A minibinder against a Lachnoclostridium MarR family regulator

This site mixes two kinds of chemistry. Lysines and an arginine lie among leucines and isoleucines, on helices and the loops between them, so a binder has to cover greasy surface while accommodating positive charge and polar backbone.

The target is a MarR family transcriptional regulator from Lachnoclostridium, possibly a single domain of it: MESFLVNFIKMDKLYLQTCHEVVCDYDLTRNEVICLLFLQNNKPLDSAKDIVQYRKISKGLVAKSVESLIDSGYLTVIKDALDSRILHLHPTKECEPILIKLAKARDEFHNYLMAGISEEDQLLLDKISQQMITNLEGMIS

The starting binder has 87 residues: MLEKLTKNELEGTISDTQLYLYELAAKPKKDLTEEEKKNTPIGKDIYYNAQLTLGKKMGLDDEAGKKEAEEFAREQIKPPDIFAAMQ

A model of the two together, with the target as the first chain:
Amino acid sequence: MESFLVNFIKMDKLYLQTCHEVVCDYDLTRNEVICLLFLQNNKPLDSAKDIVQYRKISKGLVAKSVESLIDSGYLTVIKDALDSRILHLHPTKECEPILIKLAKARDEFHNYLMAGISEEDQLLLDKISQQMITNLEGMIS
Amino acid sequence: MLEKLTKNELEGTISDTQLYLYELAAKPKKDLTEEEKKNTPIGKDIYYNAQLTLGKKMGLDDEAGKKEAEEFAREQIKPPDIFAAMQ
Repeated sequence: MESFLVNFIKMDKLYLQTCHEVVCDYDLTRNEVICLLFLQNNKPLDSAKDIVQYRKISKGLVAKSVESLIDSGYLTVIKDALDSRILHLHPTKECEPILIKLAKARDEFHNYLMAGISEEDQLLLDKISQQMITNLEGMIS
Repeated sequence: MLEKLTKNELEGTISDTQLYLYELAAKPKKDLTEEEKKNTPIGKDIYYNAQLTLGKKMGLDDEAGKKEAEEFAREQIKPPDIFAAMQ
């Protein structure tokens, strides 16, 4: 495995740890925080199937984490009209204080991560990253 | 012993073990120490059992939980397979 991919995995882990810590008073598991972060950051993706696809949590554990978030009053769910296995997830008003703290943690983490990197190099990083995604999407189609 | 861990601790164990296994996989085999070579199967066992234990704590059925943990651990321990994801 390329060290480049290992470095992104490390960055993702540190980000998730930071986010989990800022909401520690809400009695959420790490997987529950990952689900909320996914929904906040990856619109219009909004289904449990999307979380399973992108966030490296098993299907059973995503289902249990979502069930727990619904039971706590933080999510509502609507089954897809065409495929009942697809669950569309909507954060509630009760979830808003959590989402605000997570958004602040994201912004602070971004500032920490980019410290000492010029705006020009940050823009270049965005351009390079987008080109890599485009390359991979071309191979899928 | 994993049964004594909280859900959060188990999630951390899964994440930390996966990262360690990826770090080992990123090294050429010739650069691995004998301890590191021994740690790969140990880490895979820890990953599988932590995943299984977490599923039990979350209320997954025993047989479904075993199947899911085995399949998920196998998928998550191998290096990222960008080519397979393209199919």

All structures and binding effects here are computed, and none is measured. Each trial makes two swaps in the template, the best binder so far, and is compared with it.

Trial 1. With A64E and A69L, the complex is predicted to form far more readily. Neither alanine has a steady contact. L69, on the binder's third helix, now reaches target L61, which binder L54 and M58 already touch, while E64 finds no partner. Fuller burial of that leucine is a plausible cause, though the swaps are not tested apart. Both enter the template.

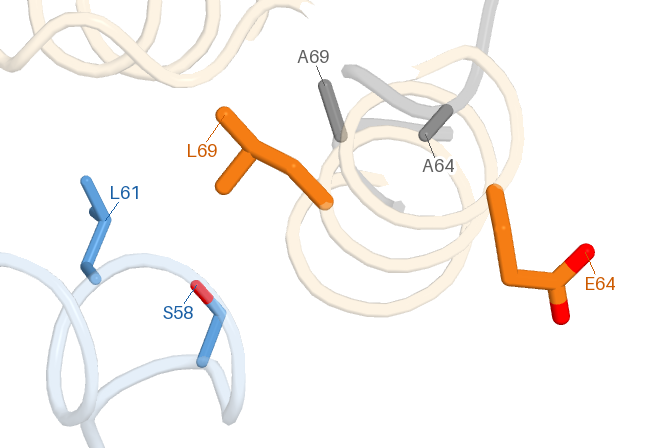
A69L and A64E with target S58 and L61, showing old side chains in gray, new ones in orange and target residues in blue. Throughout, dashed lines are the polar contacts of just the one model drawn; the text counts only contacts that most of the models share.

Trial 2. All told, the T40I and P79E variant is expected to bind more strongly. Neither position holds the target steadily, before or after. Elsewhere, binder L60 regains target K64, and binder F83 loses target V6 and I9. The contacts do not explain the gain, although removing a proline may steady the third helix. Both swaps are kept.

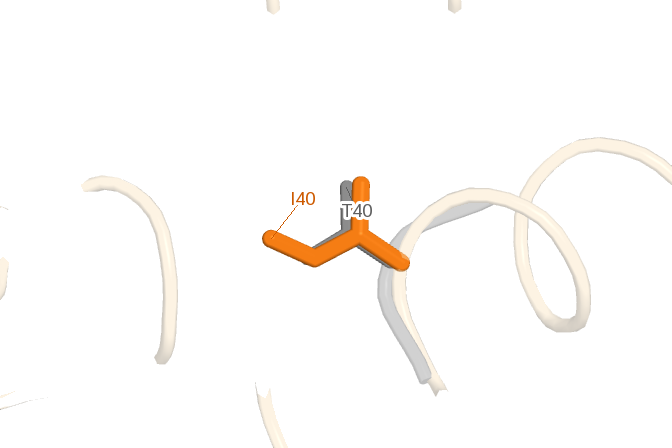
T40I, with no target residue close enough to draw.

Trial 3. According to the prediction, E11D and Y22W make the binder far worse at holding the target. On the first helix, E11 hydrogen-bonds to the backbone of target R30 and N31 and to the N31 side chain. The shorter D11 keeps only its contacts with R30. W22 rests on target I9 as the tyrosine does, so lost reach at position 11 is the likelier cause. The template stands.

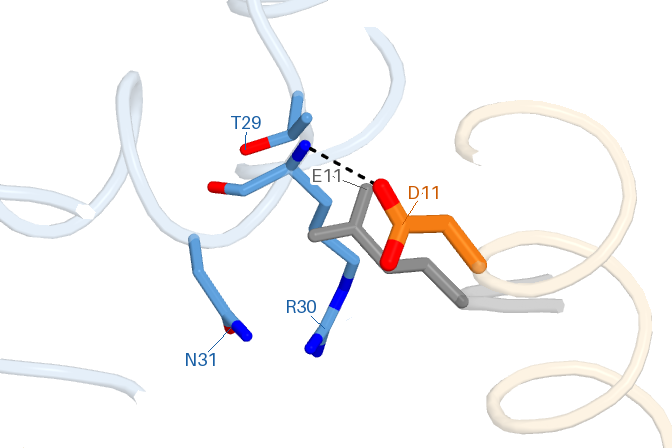
E11D with target T29, R30 and N31.

Trial 4. K7F and N8D are predicted to leave a poorer binder. F7 lies against target T29, as the lysine does. D8 turns a glancing contact into a salt bridge with target R30, but binder M58 loses target L61. A new charge pair evidently does not guarantee a gain, and neither swap is kept.

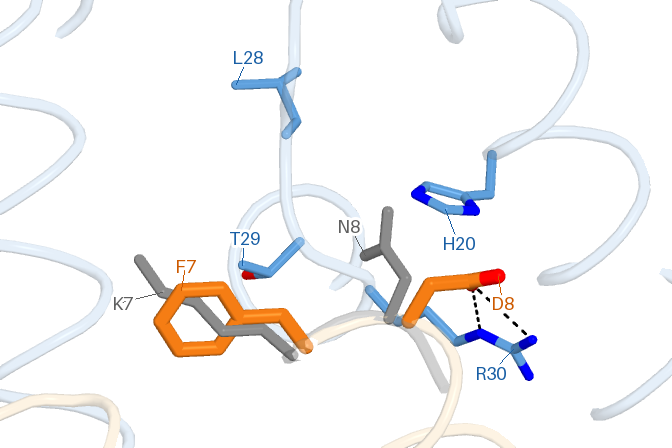
N8D and K7F with target H20, L28, T29 and R30.

Trial 5. Judged against the template, Q18L and Q76E confer improved predicted binding. Q76 has no steady partner in the template, whereas the similarly sized but negative E76 forms a salt bridge with target K56. Position 18 stays out of contact, though nearby binder L19 and Y22 pick up target I9 and L5, respectively. Either effect could contribute, and both swaps join the template.

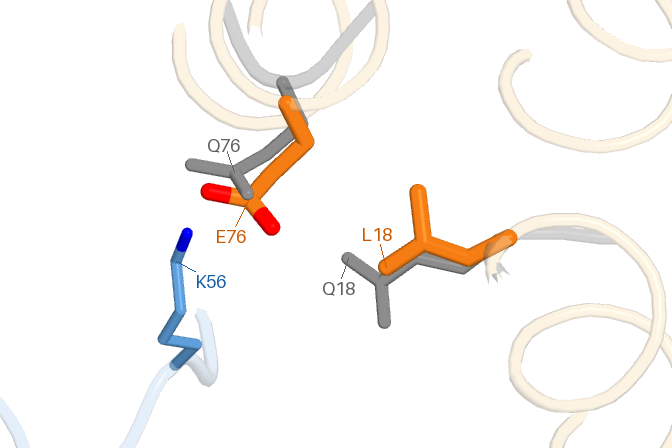
Q76E and Q18L with target K56.

Trial 6. In the model, the N8L and E68D variant seems to bind about as strongly as the template. L8 settles against target H20 and T29. The shorter D68 still touches target K59 but gives up the glutamate's contact with target S58 and its hydrogen bonds to the backbone of target K59 and G60. A gain and a loss may cancel. The template is unchanged.

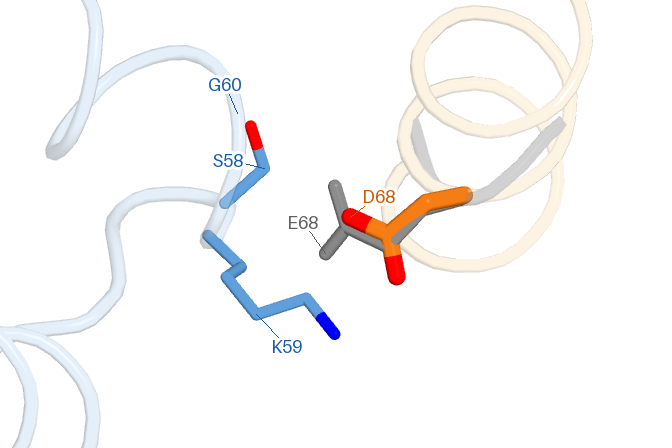
E68D with target S58, K59 and G60.

Trial 7. If the binder takes K7R and F72Y, the complex is predicted to form less readily. R7 keeps the contact with target T29. F72 lies along the target loop from K56 to S58, and the tyrosine trades packing on K56 for hydrogen bonds to that loop's backbone. Binder E11, L60 and E68 each lose a packing contact, so the new bonds may come at a cost in fit. Both swaps are dropped.

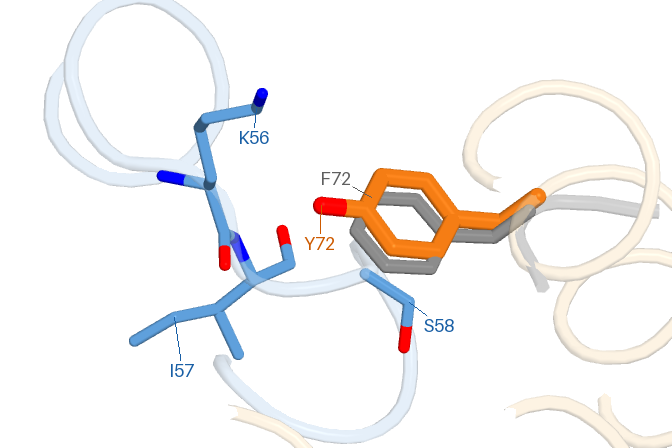
F72Y with target K56, I57 and S58.

Trial 8. Overall, the L54I and G55A variant is expected to bind far more weakly. On the second helix, position 54 still meets target L61 and position 55 still only grazes it. Binder E11 loses target T29, and binder Y22 loses target L5. Earlier branching or the added methyl might disturb how the helices sit, but the contacts leave so large a loss unexplained. The template stands.

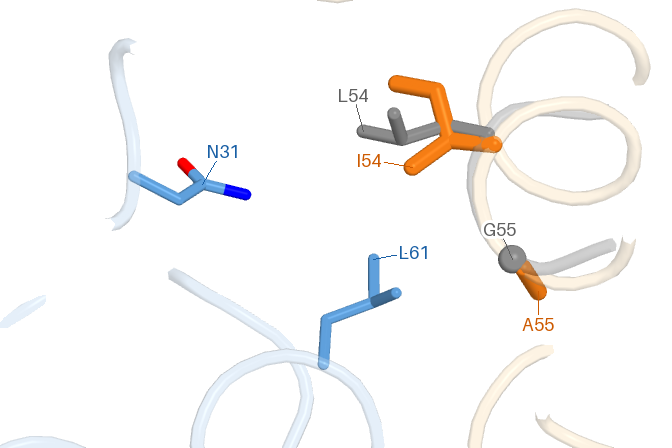
L54I and G55A with target N31 and L61.

Trial 9. By the prediction, E23F and F72Y make the binder much worse at holding the target. Y72 behaves as in trial 7. F23, on the first helix, abandons the glutamate's packing and salt bridge with target K10 and leans on target E2 and V6. The steeper drop with this partner swap suggests that the charge pair matters. Neither swap is kept.

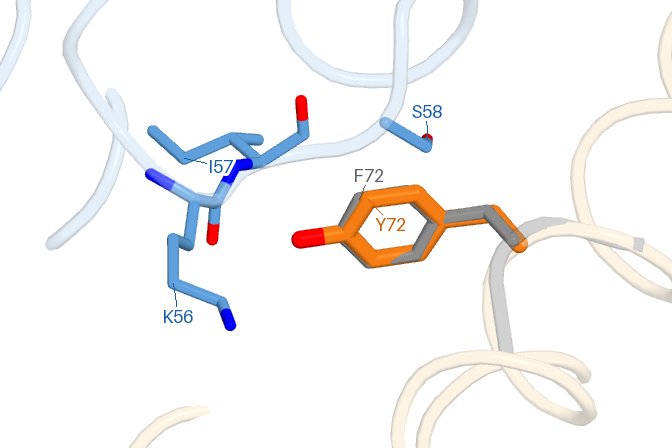
F72Y with target K56, I57 and S58.

Trial 10. S15L and L60E are predicted to leave a far poorer binder. In the template, S15 just brushes target K13 and R30, and L60, in the loop after the second helix, covers target G60 and K64. The variant has no reliable docked arrangement, so its contacts cannot be read. Crowding at 15 and charge at 60 are both possible causes. Both swaps are discarded.

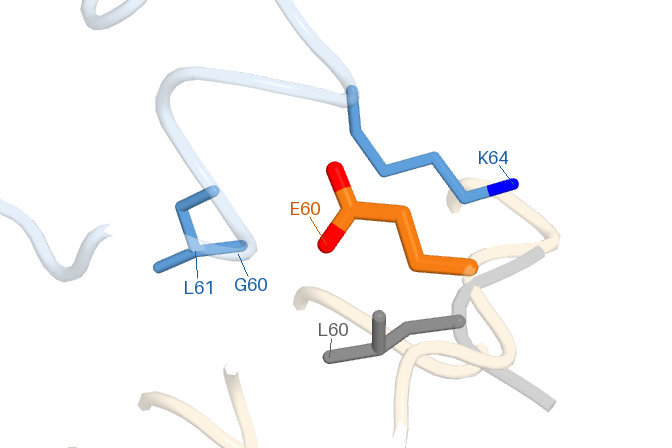
L60E with target G60, L61 and K64.

Trial 11. Against the template, K7S and L60S confer greatly diminished predicted binding. S7 no longer holds target T29. S60 touches target K64 but leaves target G60, and binder L69 slips off target L61. Serine probably offers too little surface at one or both positions. The template stands.

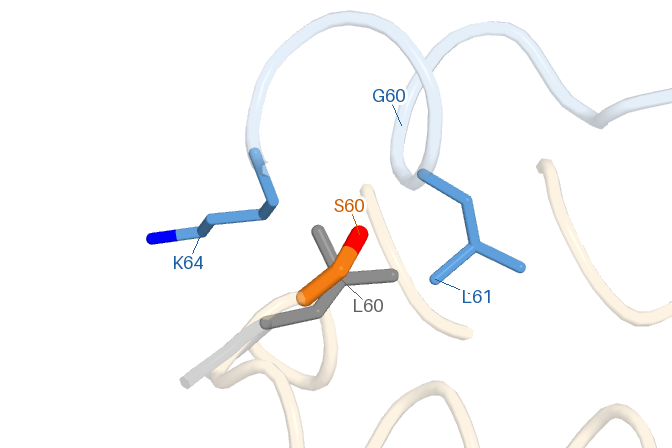
L60S with target G60, L61 and K64.

Trial 12. The G12A and P80I variant appears, by computation, to bind about as strongly as the template. G12 only skims target R30, and A12 has no steady contact. Neither residue at 80 engages the target. These peripheral changes seem tolerated, but are not carried forward.

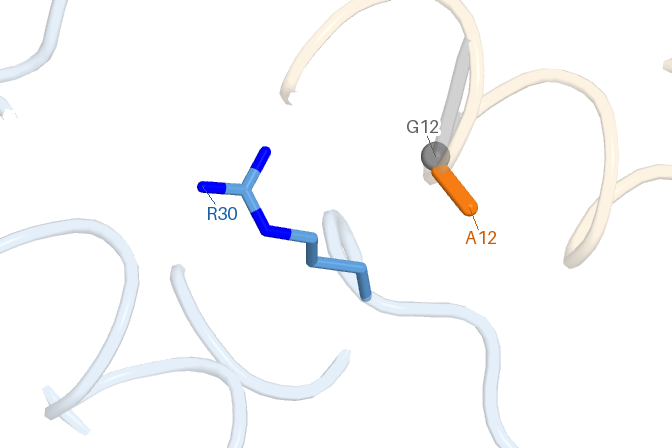
G12A with target R30.

Trial 13. With N8S and E79Y, the complex is predicted to form about as readily. Serine, like asparagine, only grazes target H20 and L28 to R30, and tyrosine, like glutamate, only grazes target K56. Such loose contacts probably contribute little either way. The template is unchanged.

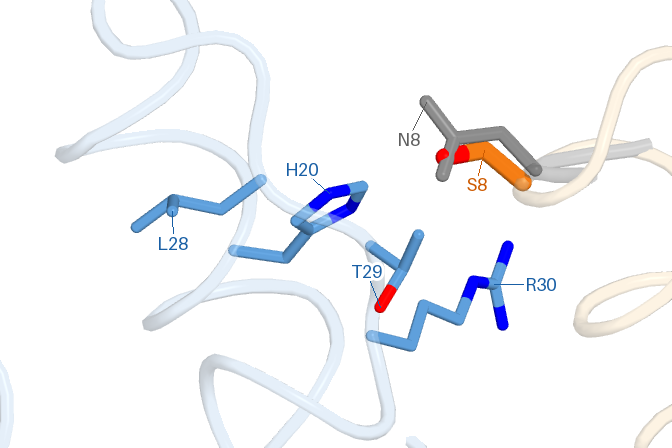
N8S with target H20, L28, T29 and R30.

Trial 14. All told, the M58E and K66M variant is expected to bind far more weakly. Position 66 stays out of steady contact. E58 lies against target L61 and K64 as the methionine does, but forms no salt bridge, and the backbone hydrogen bond from binder G59 to target K64 disappears. An unpaired charge against a leucine is the likely penalty. Both swaps are dropped.

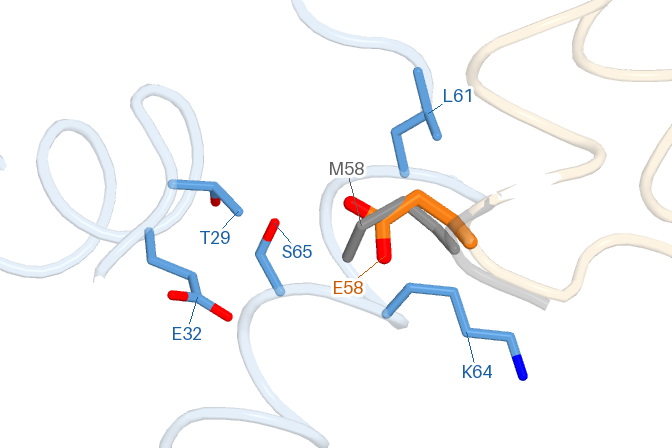
M58E with target T29, E32, L61, K64 and S65.

Trial 15. According to the prediction, L69K and E76A make the binder far worse at holding the target. K69 still touches target L61 and adds a hydrogen bond to target S58, but brings positive charge to a greasy spot in a lysine-rich stretch. A76 loses the salt bridge with target K56. Either could be responsible, and the template stands.

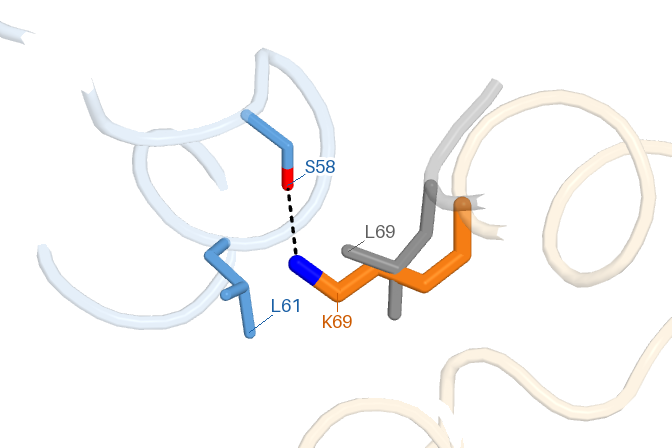
L69K with target S58 and L61.

Trial 16. A26I and L54F are predicted to leave binding about unchanged. A26 hardly reaches target V6, whereas I26 rests on target S3 and V6. F54 keeps target L61 and adds target T29. Meanwhile binder E11 loses its bond to the target N31 side chain, and binder L19 and Y22 each lose a nonpolar contact, perhaps offsetting the added packing. Neither swap is kept.

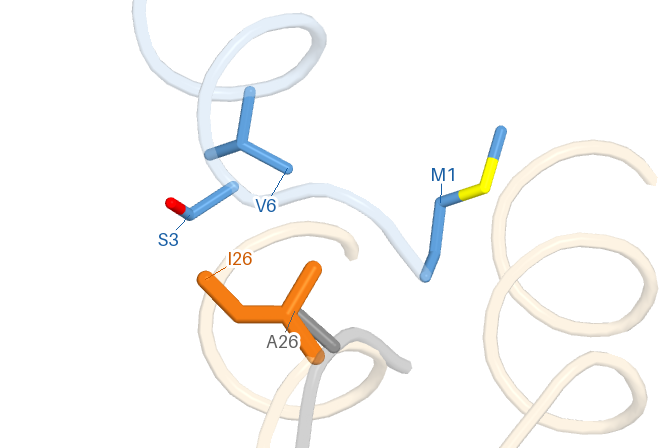
A26I with target M1, S3 and V6.

The best design is the template from trial 5, carrying Q18L, T40I, A64E, A69L, Q76E and P79E. It is predicted to bind far better than the start, with a confidently modelled interface: MLEKLTKNELEGTISDTLLYLYELAAKPKKDLTEEEKKNIPIGKDIYYNAQLTLGKKMGLDDEEGKKELEEFAREEIKEPDIFAAMQ

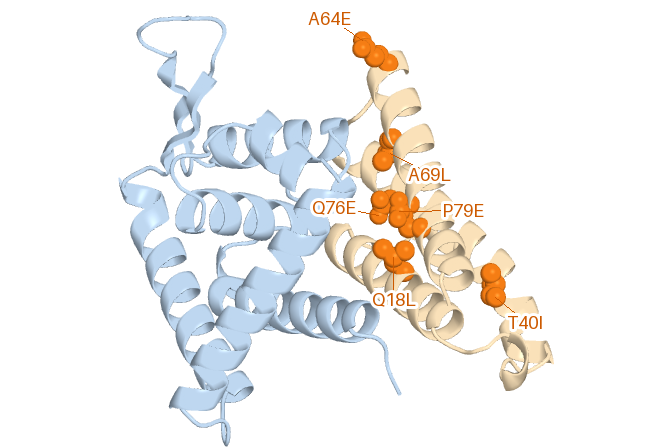
The whole final complex, with the target in pale blue, the binder in pale orange and side chains that differ from the start as orange spheres.

The predictions favor nonpolar cover around target L61 and the neighbouring G60 and K64, supplied by binder L54, M58, L60 and L69. Binder F72 lies along the target's K56 to S58 loop and K7 against target T29, while binder L19, Y22 and F83 cover the patch around target L5, V6 and I9.

They also favor well-placed acids on the binder. D16, E23 and E76 pair with target K13, K10 and K56, respectively. E11 and E68 have the length to hydrogen-bond to target backbone at R30 and N31 and at K59 and G60, with the evidence for needing that length stronger at 11. Binder positions 8, 12, 79 and 80 look more permissive.

Because the swaps come in pairs, the cautions are inferences. The predictions argue against charge at binder 58, 60 or 69, serine at 7 or 60, a shorter acid at 11, loss of the acid at 23 or 76, tyrosine at 72, and isoleucine at 54 together with alanine at 55.